The starting design was an 81-residue minibinder directed at a C2 domain of human protein unc-13 homolog D. None of the binders described here was made or assayed, and all structures and binding outcomes are computational predictions.

Target sequence: ELGAVTVKASYRASEQKLRVELLSASSLLPLDSNGSSDPFVQLTLEPRHEFPELAARETQKHKKDLHPLFDETFEFLVPAEPCRKAGACLLLTVLDYDTLGADDLEGEAFLPLREVPGLSGSEEPG

Starting design: ESPAQEYARLMRAAGDDEAAQLAAIILLLSKAAEAASGRPATPSEKEDVYEMSKIALSRYLVRRRGGEQLPKRFPKAPLVN

The binder lay against the target mainly through helix 3. At one end, its Ser44, Glu47 and Asp48 engaged target Arg114. In the middle, its Met52, Ile55 and Ala56 covered target Phe110, and farther along, its Arg59 and Arg63 formed salt bridges with target Glu108. Binder Phe74, in the following loop, met target Gln42.

Round 1 introduced R73V at a binder loop position that had no stable contact with the target. Predicted affinity increased, and this variant became the working design. The pose shifted, Val73 rested on target Phe110, and binder Lys72 gained contacts with target Leu105 and Glu106, including a hydrogen bond to the Leu105 backbone. A compact nonpolar side chain probably suited the aromatic surface and helped the loop settle.

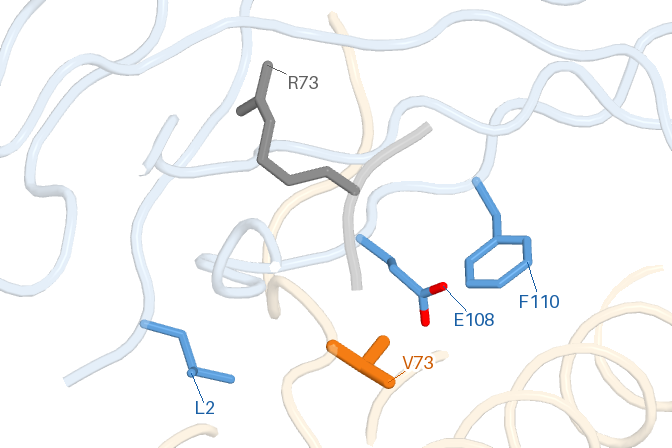
R73V near target Leu2, Glu108 and Phe110, with the old binder overlaid on the new pose (old side chain gray, new one orange, target residues blue). Dashes in these pictures mark polar contacts in a single prediction; the text counts only contacts that most of the models share.

In round 2, V73Q replaced the valine lying on target Phe110. The variant ranked worse, so valine stayed. Gln73 only grazed target Glu108, the pose moved, and binder Lys72 lost its new contacts. Like arginine, glutamine is long and polar, and it apparently could not supply the same nonpolar contact.

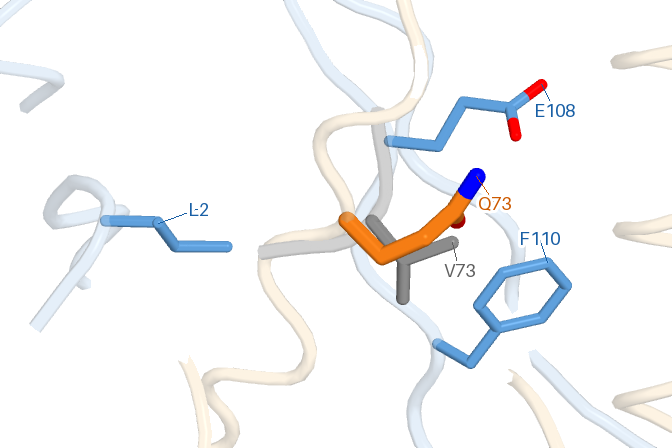
V73Q beside target Leu2, Glu108 and Phe110.

Round 3 tested D48E in helix 3. Binder Asp48 had hydrogen-bonded to the backbone of target Gly87, touched Pro112 and formed a salt bridge with Arg114. Predicted affinity fell sharply, and the substitution was discarded. The variant could not be placed reliably on the target. Since the charge was unchanged, the extra methylene may have carried the carboxylate beyond a closely spaced set of partners.

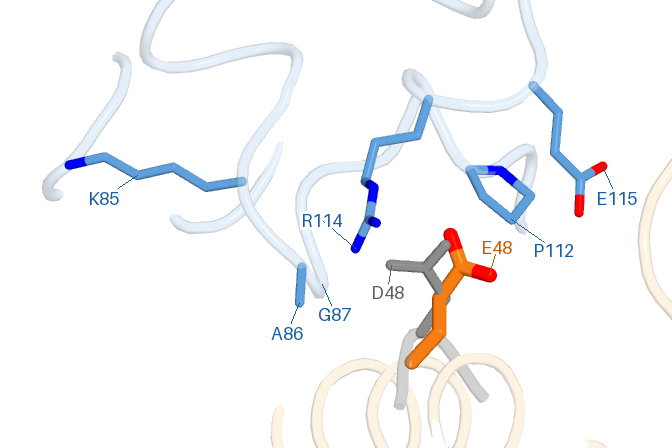
D48E among target Lys85, Ala86, Gly87, Pro112, Arg114 and Glu115.

R63Y, in round 4, altered a helix 3 arginine that touched target Leu105 and paired with Glu108. It ranked worse and was not kept. Tyr63 still reached Leu105, but the salt bridge was gone, the pose shifted and binder Lys72 came away. Positive charge seemed to matter beside this acidic part of the target.

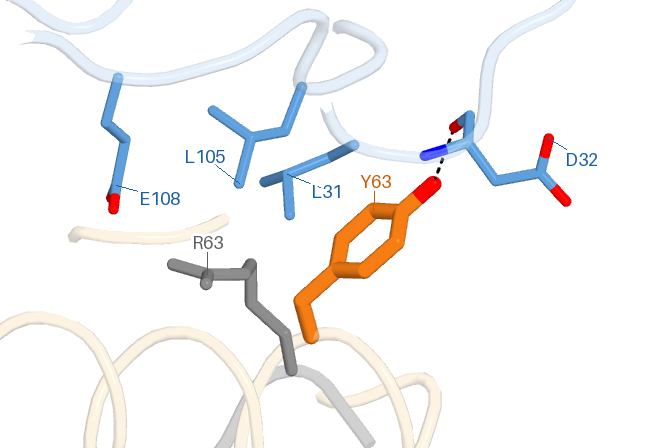
R63Y with target Leu31, Asp32, Leu105 and Glu108.

Round 5 made A23D in helix 2, where the alanine had no lasting target contact. Predicted affinity was essentially unchanged, and the working design stood. Asp23 also stayed clear of the target, which probably explains why the charge was tolerated, although binder Phe74 lost a contact with target Gly3.

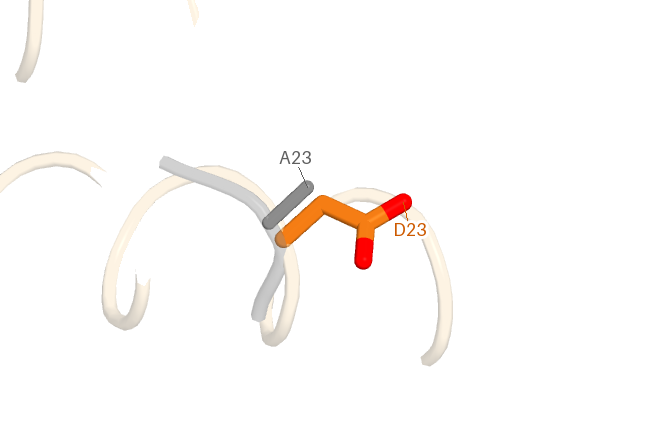
A23D, with no target residue close enough to draw.

The round 6 substitution, V62K, changed a helix 3 valine that likewise had no steady partner on the target. Predicted affinity decreased, and valine was retained. Lys62 found no partner either, yet binder Lys72 lost its hold on target Leu105 and Glu106. The effect was presumably indirect, as contacts at position 62 did not account for it.

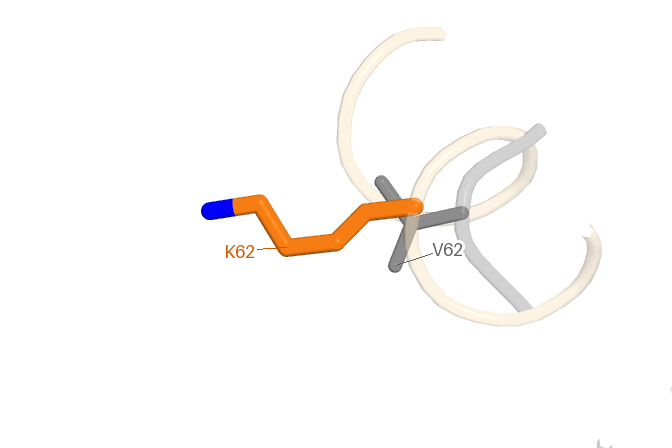
V62K, with no target residue within drawing range.

In round 7, E45Q neutralized a helix 3 glutamate that sat near the like charge of target Glu115. The variant ranked about level with the working design and was not adopted. Gln45 brushed Glu115, and binder Phe74 lost contact with target Ala109. Any repulsion between the glutamates had apparently cost little.

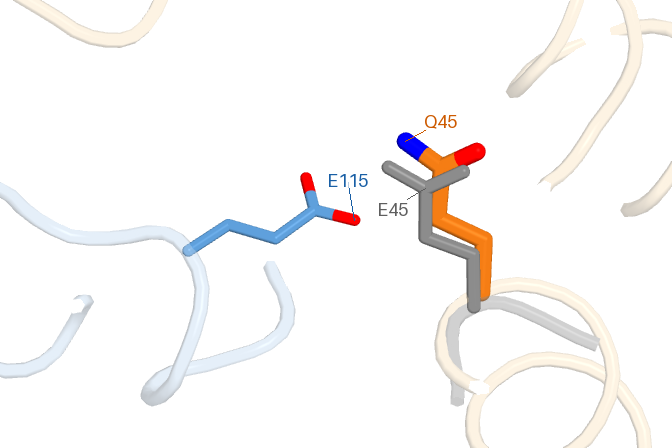
E45Q next to target Glu115.

Round 8 removed the same side chain near target Glu115 altogether, with E45G. This ranked far worse and was dropped. No dependable bound arrangement emerged. Because glutamine had been tolerated, loss of charge was an unlikely cause. Glycine more plausibly loosened the stretch of helix that presented binder Ser44, Glu47 and Asp48 to target Arg114.

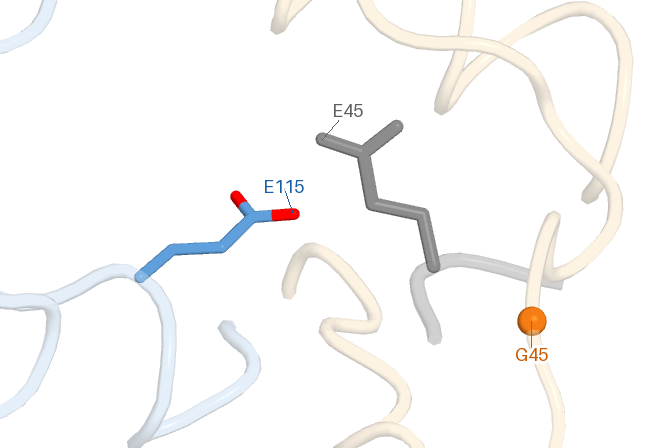
E45G near target Glu115, with the variant overlaid on the earlier design's pose.

Round 9 placed N81R at the binder's C-terminus, where the asparagine had made only glancing contact with target Lys8, Ala9 and Pro117. Predicted affinity held about steady, so asparagine remained. Arg81 lay against Pro117, but this peripheral contact seemed to add little.

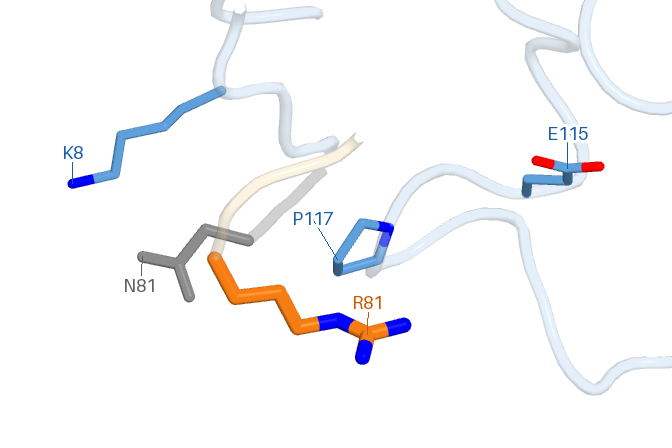
N81R near target Lys8, Glu115 and Pro117.

F74R followed in round 10. In the working design, binder Phe74 occupied a site lined by target Gly3, Val5, Leu28, Val94 and Glu106 through Ala109, and its backbone hydrogen-bonded to that of Glu108. Predicted affinity was lower with arginine, which was rejected. Arg74 made no stable contact and the pose shifted. Binder Lys72 lost target Leu105, and binder Arg59 lost a hydrogen bond to target Thr93. Despite the nearby glutamates, the site appeared to favor an aromatic ring over a positive charge.

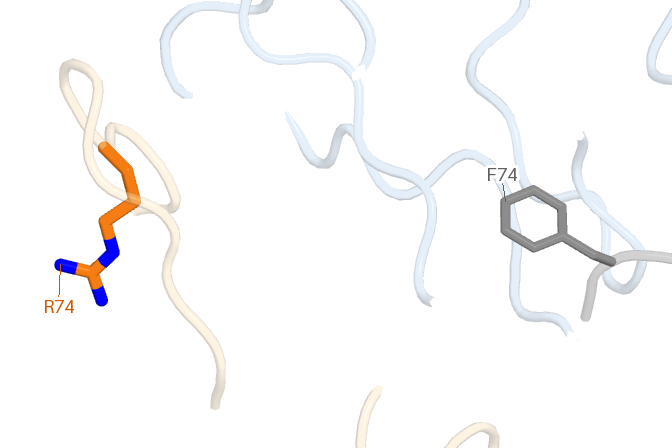
F74R, with the old binder overlaid on the new pose and no target residue close enough to draw.

Round 11 examined L79P in the binder's C-terminal strand, where the leucine had touched target Gly126. The variant ranked worse and was set aside. Pro79 barely reached target Val7 and Leu111, binder Lys72 lost its contacts, and binder Glu68 came near the like charge of target Asp104. Proline lacks a backbone NH and fits strands poorly, which may have disturbed the tail.

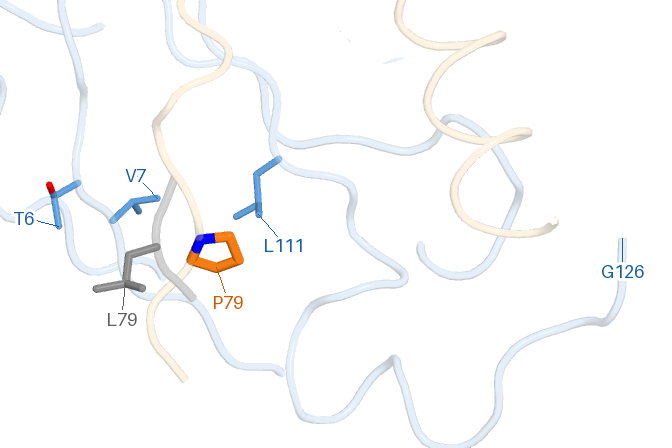
L79P with target Thr6, Val7, Leu111 and Gly126.

In round 12, L79G stripped the side chain from that same leucine beside target Gly126. Predicted affinity decreased, leaving leucine in place. Gly79 held no contact, and binder Lys72 again left target Leu105. Together, the proline and glycine results suggested a need for nonpolar bulk, a strand-compatible backbone, or both.

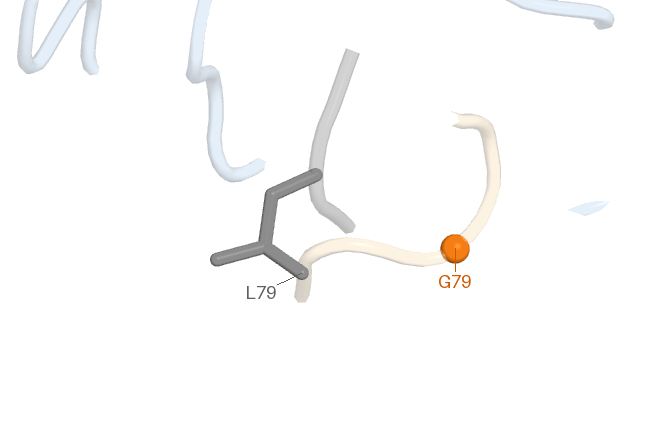
L79G, with the old binder overlaid on the new pose and no target residue within drawing range.

Round 13 made P78R, replacing a proline in the same binder strand that had only skimmed target Val5 and Val7. It ranked better and joined R73V in the working design. Arg78 formed backbone-to-backbone hydrogen bonds with both valines. Binder Ala77 now met target Leu111 and binder Leu79 met target Lys8 and Ala9, although binder Arg59 lost its bond to target Thr93. The gain probably came from removing proline, which freed the backbone to pair with the target strand, more than from arginine's charge.

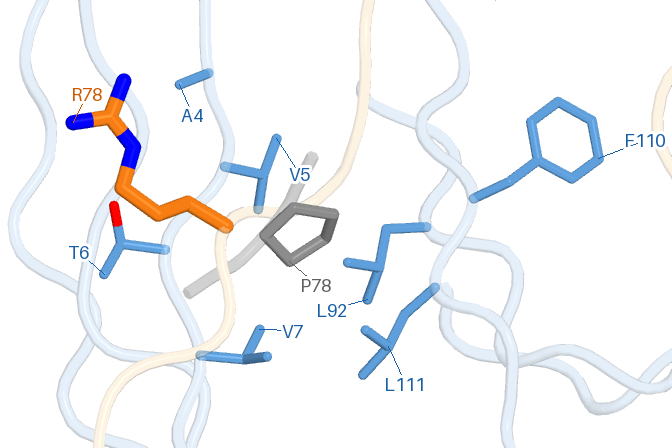
P78R alongside target Ala4 to Val7, Leu92, Phe110 and Leu111.

Round 14 applied D48E to this updated design, in which binder Asp48 still engaged target Gly87, Pro112 and Arg114. Predicted affinity was lower, and aspartate was kept. Glu48 preserved only the Arg114 salt bridge, while binder Ser44 lost its hydrogen bonds to Arg114 and binder Met52 lost target Cys89. New contacts from binder Val73 to target Glu108 and binder Pro75 to target Ala109 did not compensate. As in round 3, the longer side chain seemed to fit poorly.

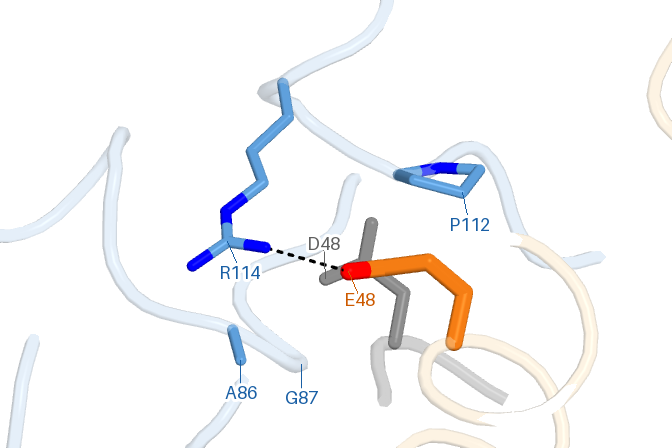
D48E with target Ala86, Gly87, Pro112 and Arg114.

In round 15, P75Y replaced a binder loop proline that rested on target Leu2. Predicted affinity increased greatly, and the substitution was carried forward. Tyr75 lay against target Gly3, Leu28, Val94 and Gly107, the site seen earlier around binder Phe74. It hydrogen-bonded to target Glu106 and the Leu29 backbone, and paired its own backbone with that of Glu108. Binder Ala4 also gained target Leu29, and binder Gln69 gained target Asp103 and Asp104. Tyrosine likely suited the site by combining a ring for the nonpolar lining, a hydroxyl for the polar groups and a backbone NH that proline lacked.

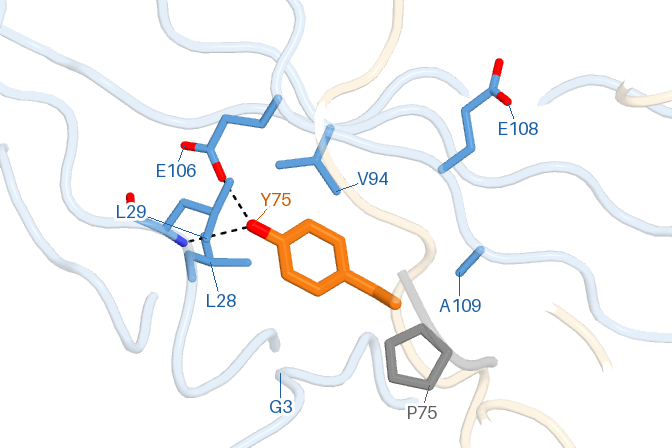
P75Y among target Gly3, Leu28, Leu29, Val94, Glu106, Glu108 and Ala109.

Round 16 tested M52I in helix 3, where the methionine touched target Gly87, Cys89, Phe110 and Pro112. The variant ranked far worse and was not retained. Ile52 touched the same residues, so local contacts did not explain the drop. Elsewhere, binder Pro3, Ala4 and Gln69 lost contacts with target Leu2, Leu29 and Asp104, respectively, while binder Tyr75 gained target Ala109 and Phe110, and binder Lys76 paired with target Glu115. The rigid, branched isoleucine may have seated the helix differently than flexible methionine did.

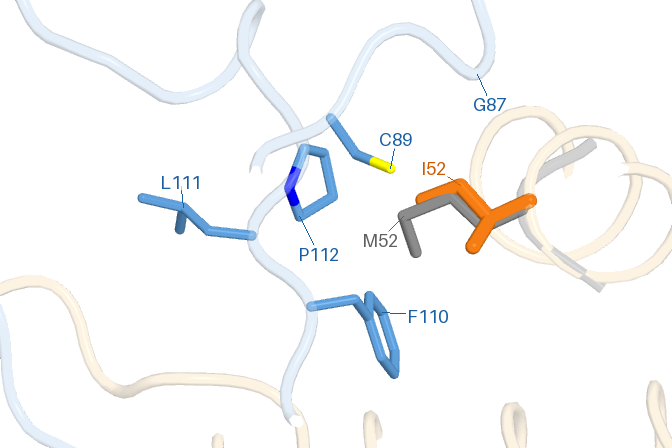
M52I against target Gly87, Cys89, Phe110, Leu111 and Pro112.

The best design was therefore that of round 15, carrying R73V, P78R and P75Y. It ranked far better than the starting design, and its interface was predicted with confidence.

Final design: ESPAQEYARLMRAAGDDEAAQLAAIILLLSKAAEAASGRPATPSEKEDVYEMSKIALSRYLVRRRGGEQLPKVFYKARLVN

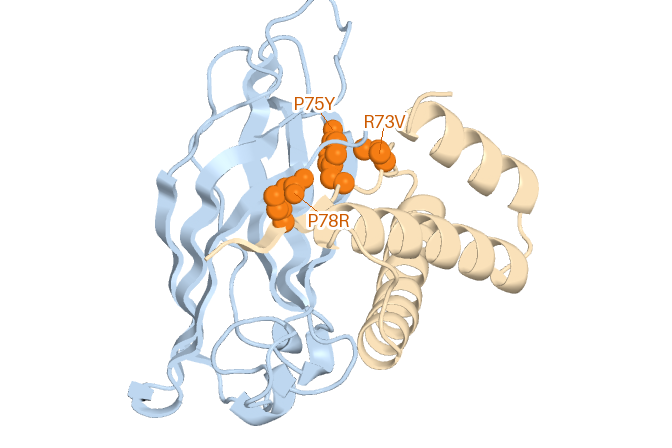
The final complex, with the target pale blue, the binder pale orange and the side chains that differ from the start as orange spheres.

Overall, the predictions favored a binder that held this target with both a helix and an extended tail. On the helix, they favored short, acidic Asp48 between target Gly87 and Arg114, flexible Met52 over target Phe110 and Pro112, and positive Arg63 beside target Glu108, with Ser44, Glu47 and Arg59 adding polar contacts. In the tail, they favored small, nonpolar Val73, aromatic Phe74, Tyr75 in the site by target Leu28 and Val94, and nonpolar Leu79, on a backbone free to pair with target Gly3 to Val7 and Glu106 to Glu108. They disfavored proline at binder positions 75, 78 and 79, glycine at 45 and 79, long polar side chains at 73 and 74, lysine at 62 and tyrosine at 63. Even the conservative changes to glutamate at 48 and isoleucine at 52 lowered predicted affinity.